# Mutating a minibinder against a DUF2529 domain-containing protein

The site on this DUF2529 domain-containing protein posed a problem of mixed chemistry. Its helices, loops and strand carried acidic and basic side chains alongside hydrophobic ones, so a partner had to cover nonpolar surface without stranding polar groups away from water.

Target sequence: MIPIFTTQLMGRVKAVREKEEEFEDAARLLAQALVGEGTIYVYGCRELRGVTAEAEYGTDRDERIKPLTQDNLSELTPADRVLLFAPFTNDGEACRMATKLHIQGVPFASVSNFHDEQDASFSLADLHIDFESDIGLVPDEEGNRSGYPTSIIGLYTYFCIMLTVKEIMSEY

Starting 80-residue minibinder: RRLSPEERAARERFRRFVDLAIAALAAALPSGEWDPDVELTEDQEEAALATFLEALQKFPPEQREEGLAVLRPLIRLTRR

Predicted structure:
């Protein structure tokens, strides 16, 4: 199982790596907070909560890049930017957060597997990055699938975007 | 994925319907503010629908059905 999972996961990482223009678009949106008076907030739904923990605790953490929480949500302004992660665009938590951000006038990028263009986490986002990684990478003995890569691909994408933000900011 | 100009225009129209729907939902609540975490009563849903239908009257009839499709998903966010 592990060799198959590893090979398939490397293929998914390579596919996501090719989204350089989408990473730059997301990073430029987020960098608008840092050029101004705002902060970048990170919110991860379900198995994507690991990106929130990376923003809060990770070695790469930055004081201008914070987890979005119930405590600070009401304090966000249009100067802030949000990076919203979810397993799918129809995730209920993601759609509720997208709606709250829209009501507050806070621009955001949404990162998830695509489900439908009318899902609030897609339609209300300033841009969306599709993981295209919604199946398990390994069949089991019964032909069922396991090794769903969502949390790993989410973290990989988080770093691709944030490293691009760092590169953009180095030009100022 | 980057959107074509046509897709972008359709998305902007959809967002305008969302804003009208949010305003209608807010008007149906005593607070005057809609919170997607708070479930609506049947009376509040009916009031929001009536307000939203009135707002849709300024659109061509062929677009009103598209607009109506926006309100129901927003109400469902509260019903988890």
């Amino acid at each position: 199982m592990i060799p198959i999972f590893t090979t398939q996961l490397m293929g998914r990482v390579k596919a996501v790596r090719e989204k350089e223009e989408e990473f730059e678009d997301a990073a430029r949106l987020l960098a608008q907070a840092l050029v101004g008076e705002g902060t970048i907030y990170v919110y991860g739904c379900r198995e994507l909560r690991g990106v929130t923990a990376e923003a809060e605790y990770g070695t790469d953490r930055d004081e201008r890049i914070k987890p979005l929480t119930q405590d600070n949500l009401s304090e966000l302004t249009p100067a802030d930017r949000v990076l919203l992660f979810a397993p799918f665009t129809n995730d209920g938590e993601a759609c509720r957060m997208a709606t709250k951000l829209h009501i507050q006038g806070v621009p955001f990028a949404s990162v998830s597997n695509f489900h439908d263009e009318q899902d609030a986490s897609f339609s209300l986002a300033d841009l969306h990055i599709d993981f295209e990684s919604d199946i398990g990478l390994v069949p089991d003995e019964e032909g069922n699938r396991s090794g769903y890569p969502t949390s790993i691909i989410g973290l990989y994408t988080y770093f691709c975007i944030m490293l691009t933000v760092k590169e953009i900011m180095s030009e100022y | 994925r980057r959107l074509s100009p046509e897709e972008r225009a359709a998305r902007e129209r959809f967002r305008r319907f969302v804003d009208l729907a949010i305003a209608a939902l807010a008007a149906a609540l005593p607070s005057g503010e809609w919170d997607p975490d708070v479930e609506l009563t049947e009376d509040q849903e009916e009031a929001a629908l009536a307000t939203f239908l009135e707002a849709l009257q300024k659109f061509p009839p062929e677009q009103r059905e598209e607009g109506l499709a926006v309100l129901r998903p927003l109400i469902r966010l509260t019903r988890r």

All structures and binding outcomes here came from computation, and none was measured. Each variant was made from, and compared with, the template, meaning the best design up to that point. Mutations always refer to the binder.

## Arg15Trp

Arg15, in the binder's first helix, hydrogen-bonded to the target backbone at Ser123, Leu124 and Ala125 and rested against Leu124. For Arg15Trp, predicted binding was much lower. The complex could not be modelled reliably, leaving no new contacts to interpret. A rigid indole with a single NH probably could not replace a guanidinium group able to reach several backbone carbonyls.

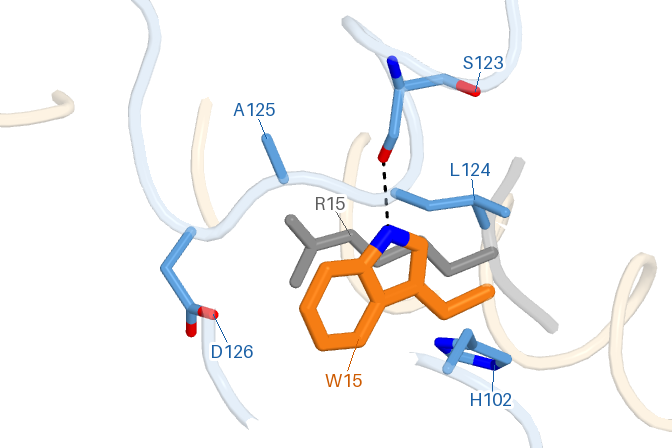
Arg15Trp is shown near target His102 and Ser123 to Asp126, with the old side chain gray, the new one orange and target residues blue. In every panel, a dashed line is a polar contact in that particular model; only those that persist from model to model count as bonds in the text.

## Asp37Glu

The binder's loop residue Asp37 formed a salt bridge with target Lys100. The Asp37Glu mutant was expected to bind about as well as the template. The longer acid kept that bridge, lay against Lys100 and also paired with target Arg96. Its added flexibility may have offset the extra pairing.

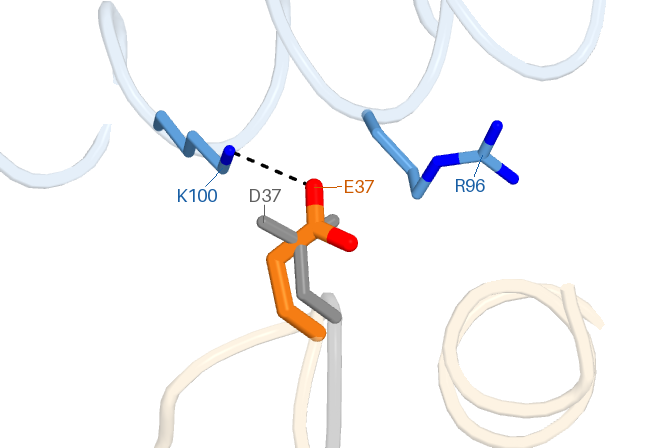
Asp37Glu is shown with target Arg96 and Lys100.

## Pro36Gln

Pro36, in the same binder loop, sat against target Thr99 and Lys100. The modelled grip of the Pro36Gln variant loosened, and its placement on the target was uncertain. Proline restricts the backbone and offers a compact nonpolar ring, and losing either property could have mattered.

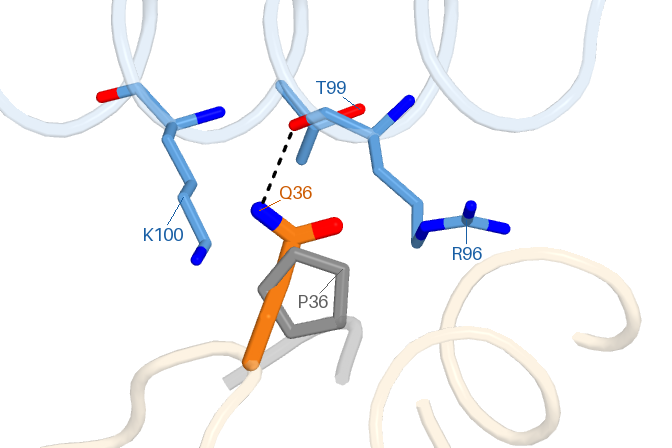
Pro36Gln is shown with target Arg96, Thr99 and Lys100.

## Val38Asp

Val38, further along the binder loop, had no consistent contact with the target. For Val38Asp, computed binding held steady. The aspartate found no lasting partner either, which suggested that an acid gained little merely by being near Asp37 in sequence.

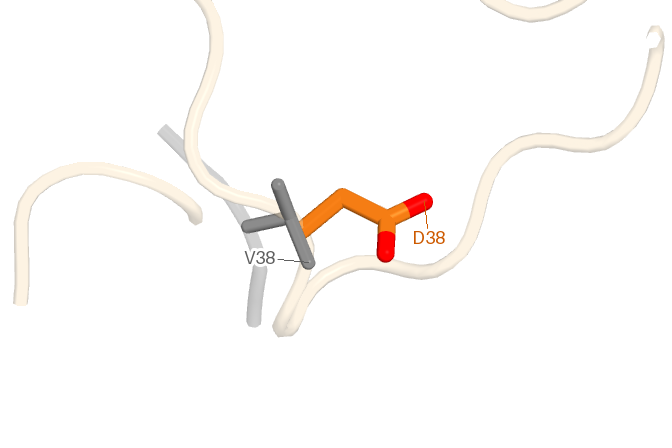
Val38Asp is shown with no target residue close enough to draw.

## Ala55Glu

Ala55 lay in the binder's second helix and did not regularly touch the target. The Ala55Glu mutant was predicted to bind far more avidly, and it became the template. Glu55 also stayed off the interface, so contacts did not explain the gain. An effect on the binder's fold or overall charge was possible but unproven.

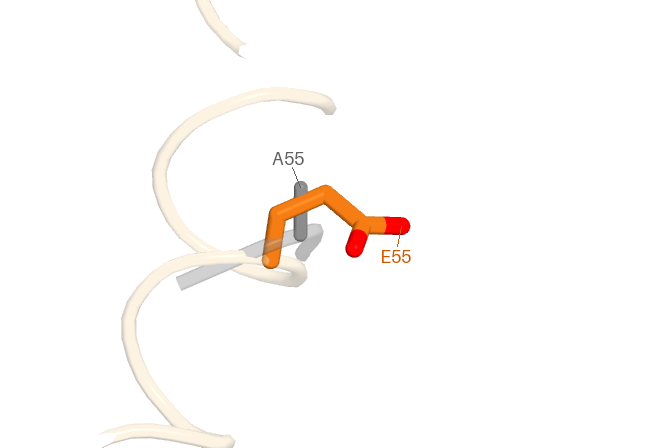
Ala55Glu is shown with no target residue within drawing range.

## Phe14Tyr

Phe14, in the binder's first helix, leaned on target Gln118 and Ser123. The predicted grip of the Phe14Tyr variant neither tightened nor loosened. Tyrosine preserved those contacts and added a hydrogen bond to the Gln118 backbone. That bond may only have repaid the cost of taking the hydroxyl out of water.

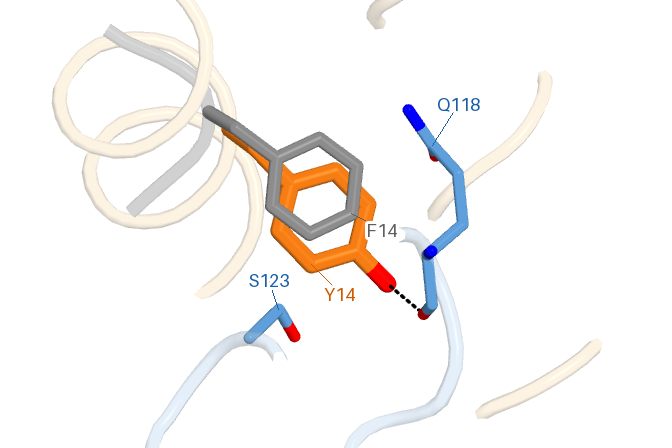
Phe14Tyr is shown with target Gln118 and Ser123.

## Asp35Tyr

Asp35, in the binder loop, only grazed target Ile103. For Asp35Tyr, predicted binding was lower. The ring made similarly marginal contact, while binder Arg1 gained a backbone hydrogen bond to target Glu22. Neither observation explained the decline, though aspartate may have helped shape the loop ahead of Pro36.

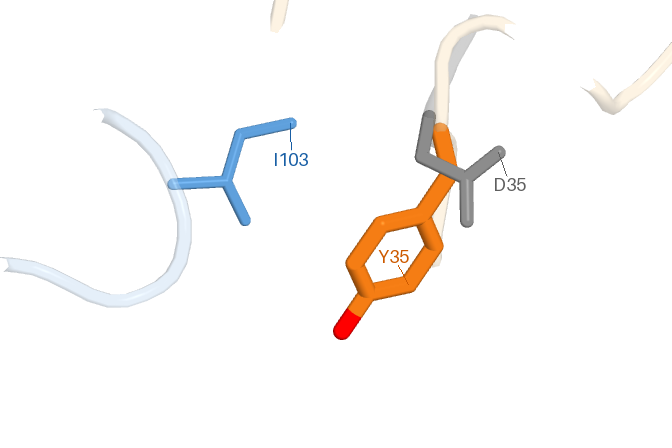
Asp35Tyr is shown with target Ile103.

## Asp19Ser

Asp19, in the binder's first helix, hydrogen-bonded to target His102. The Asp19Ser mutant was expected to bind much less avidly than the template. Serine still bonded to His102, and binder Arg1 gained its backbone bond to target Glu22, but binder Pro36 lost contact with target Arg96. The carboxylate's charge or reach therefore seemed to matter, beyond simply having a hydrogen bond.

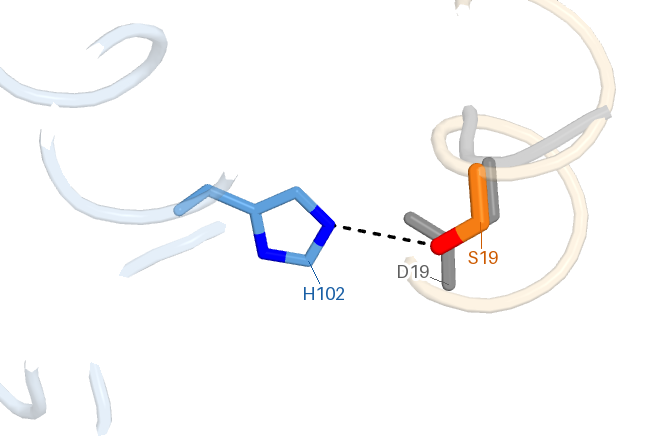
Asp19Ser is shown with target His102.

## Pro36Asn

In this template, binder Pro36 touched target Arg96 as well as Thr99 and Lys100. The computed grip of the Pro36Asn variant loosened sharply. Asparagine stayed against Thr99 and Lys100 and hydrogen-bonded to the Arg96 backbone, but binder Trp34 came away from Thr99. With both amides faring poorly here, proline plausibly held the loop in a shape that suited the target helix.

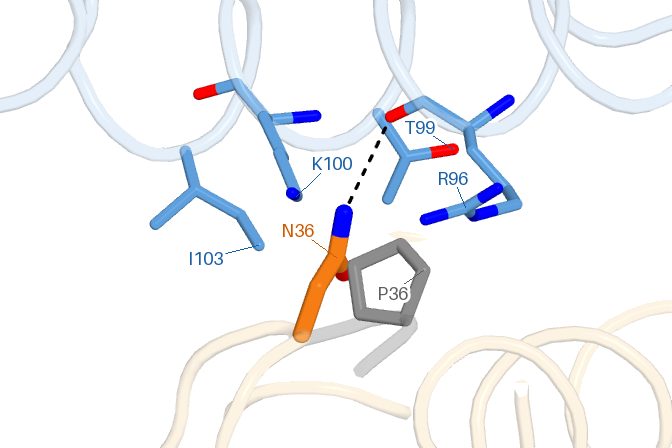
Pro36Asn is shown with target Arg96, Thr99, Lys100 and Ile103.

## Arg15Tyr

Binder Arg15 still linked to the target backbone from Ser123 to Ala125. For Arg15Tyr, modelled binding was lower. Tyrosine gave up those bonds and settled against target His102. Binder Phe14 exchanged target Gln118 for Leu124, binder Val18 reached His102, and binder Arg2 lost its salt bridge to target Asp25. The new packing apparently could not compensate for the lost polar contacts.

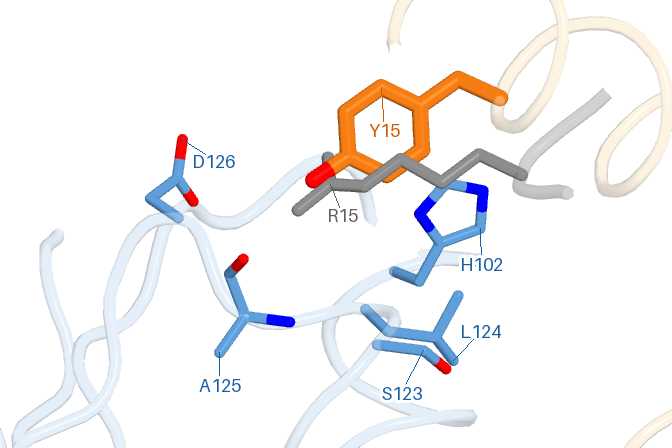
Arg15Tyr is shown with target His102 and Ser123 to Asp126.

## Arg15His

This mutation put a shorter polar side chain in place of the same backbone-bonded arginine. The Arg15His mutant was predicted to bind less avidly than the template. Histidine retained only the bond to target Ser123. Again, binder Arg2 parted from target Asp25 and binder Phe14 from target Gln118. All three replacements suggested that arginine's length, charge and spread of donors helped seat the helix.

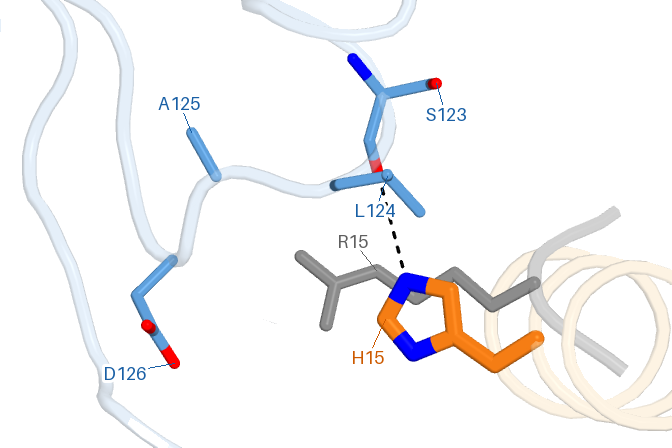
Arg15His is shown with target Ser123 to Asp126.

## Pro73Ala

Pro73 sat in the binder's third helix without a persistent target contact. The predicted grip of the Pro73Ala variant tightened, and it became the template, retaining Glu55. Alanine also remained off the interface. Binder Arg1 gained a backbone hydrogen bond to target Glu22, while binder Arg80 came near the like-charged target Arg96. Alanine restores the backbone NH that proline lacks, so it may have regularized the helix carrying the interface residue Leu77.

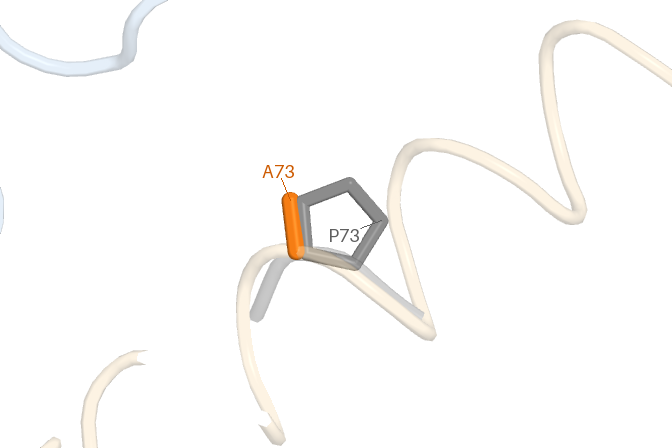
Pro73Ala is shown with no target residue near enough to include.

## Phe14Tyr revisited

With Ala73 in place, binder Phe14 still rested on target Gln118 and Ser123. For Phe14Tyr, computed binding was again essentially unchanged. Tyrosine kept both contacts, bonded to the Gln118 backbone and also touched target Leu124. Agreement across two templates suggested that the hydroxyl was tolerated but dispensable.

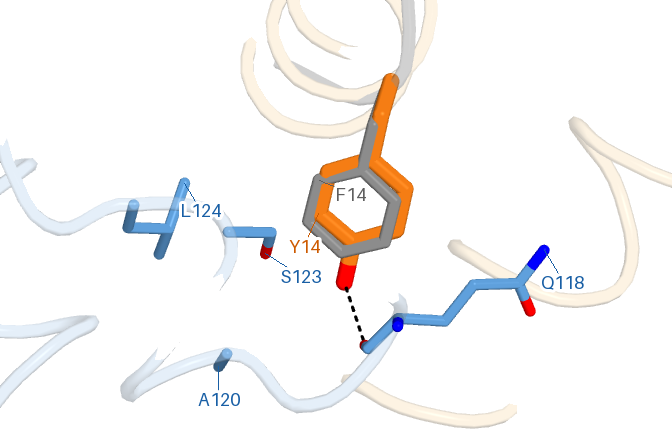
Phe14Tyr is shown with target Gln118, Ala120, Ser123 and Leu124.

## Glu55Asp

Glu55, in the binder's second helix, had no regular partner on the target. The Glu55Asp mutant was expected to bind much as the template did. Aspartate likewise stayed clear of the interface. The equivalence of the two acids was consistent with charge mattering more than length, although no neutral polar residue was tested.

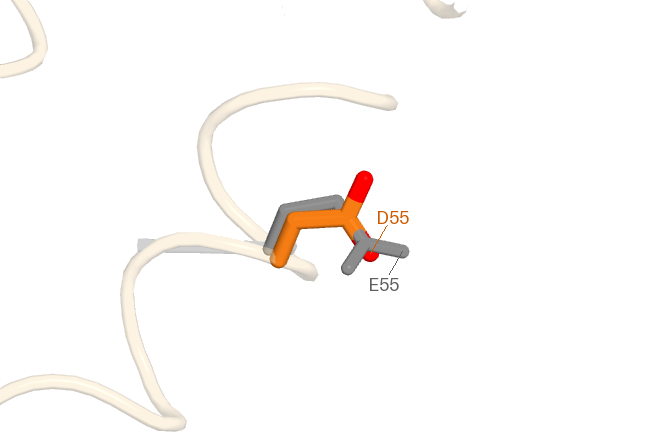
Glu55Asp is shown with no target residue close enough to appear.

## Val18Ala

Val18, in the binder's first helix, pressed against target Leu124. The modelled grip of the Val18Ala variant tightened, and it became the template, retaining Glu55 and Ala73. Alanine only brushed Leu124, but binder Arg11 now lay against target Ser123 and binder Phe14 reached target Ala120. Removing the branched side chain may have let the helix settle closer, and alanine's greater helix propensity could also have helped.

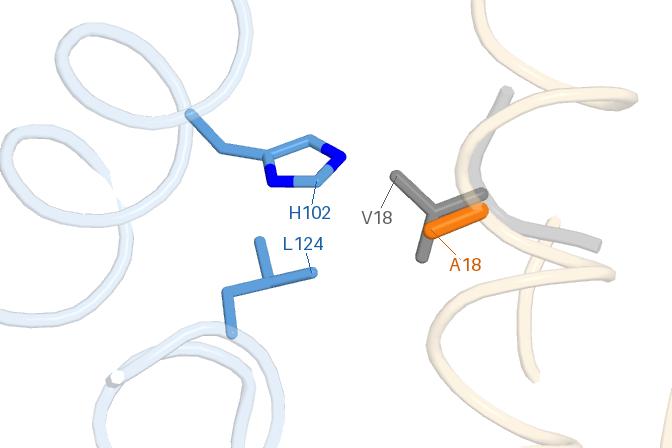
Val18Ala is shown with target His102 and Leu124.

## Arg2Tyr

Arg2, in the binder's N-terminal loop, formed salt bridges with target Glu21 and Asp25. For Arg2Tyr, predicted binding stayed level. Tyrosine lay against target Glu21 and Glu22 and hydrogen-bonded to Asp25 and the Glu21 backbone. These contacts apparently made up for the lost charge pairing.

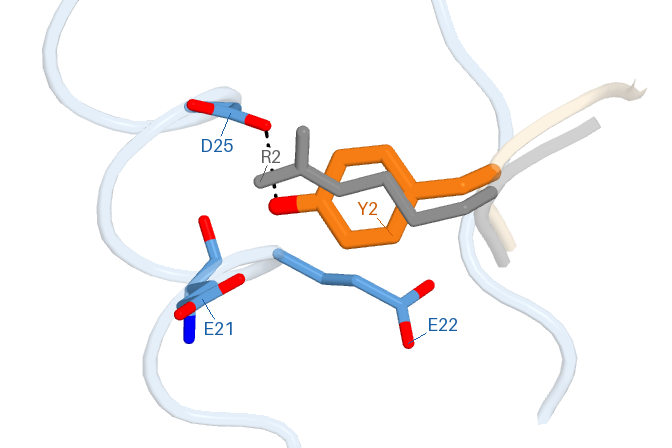
Arg2Tyr is shown with target Glu21, Glu22 and Asp25.

## Leu77Tyr

Leu77, in the binder's third helix, nestled against target Cys95 and Arg96. The Leu77Tyr mutant was predicted to bind about as avidly as the template. Tyrosine kept the Cys95 contact, reached target Ala120 and hydrogen-bonded to its backbone, while a backbone hydrogen bond replaced the packing on Arg96. The exchange appeared to be roughly even.

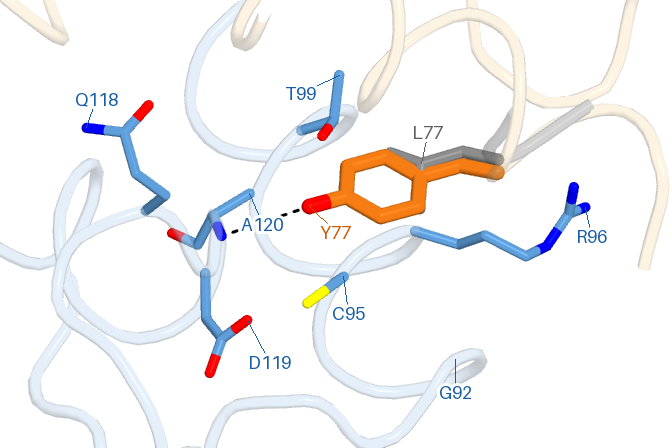
Leu77Tyr is shown with target residues including Cys95, Arg96 and Ala120.

## The final design

The best design carried Ala55Glu, Pro73Ala and Val18Ala. It was predicted to bind far better than the starting minibinder, and its interface was modelled with confidence.

Final sequence: RRLSPEERAARERFRRFADLAIAALAAALPSGEWDPDVELTEDQEEAALATFLEELQKFPPEQREEGLAVLRALIRLTRR

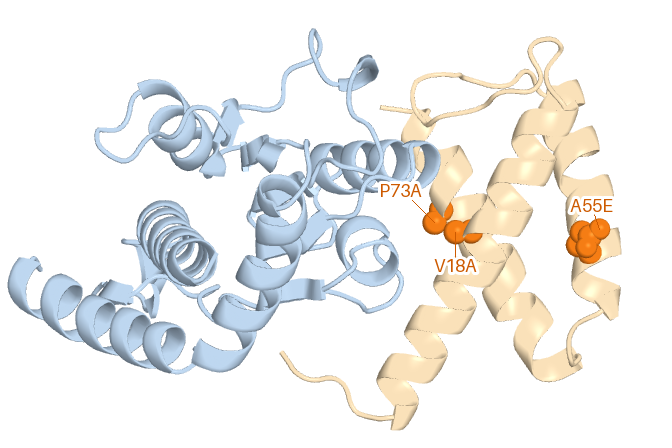
The whole final complex is shown with the target pale blue, the binder pale orange and the side chains that differ from the start as orange spheres.

## What the target wants from a binder

The predictions favored a first helix that supplied hydrogen-bond donors to the target backbone from Ser123 to Asp126. Binder Arg15 did this alongside Arg11, and tryptophan, tyrosine and histidine were all disfavored at position 15. Target His102 was better served by aspartate than serine at binder position 19. Nearby, position 14 accepted phenylalanine or tyrosine, while position 18 preferred alanine to valine beside target Leu124.

Along the target helix from Cys95 to Ile103, the predictions favored binder Pro36 over either amide and disfavored tyrosine in place of Asp35. Binder position 37 accepted either acid opposite target Lys100, and position 77 took leucine or tyrosine against target Cys95. Binder Ile22 and Trp34 covered target Ile103, but neither was varied. The proximity of binder Arg80 to the like-charged target Arg96 and Lys100 was also untested. At the target's acidic Glu21 and Asp25, binder position 2 tolerated arginine or tyrosine.

Away from the interface, the predictions favored an acid at binder position 55 and alanine over proline at position 73. Overall, they favored preserving Arg15, Asp19 and Pro36 while adjusting the supporting helices, and gave little reason to enlarge a side chain merely to add a hydrogen bond or salt bridge.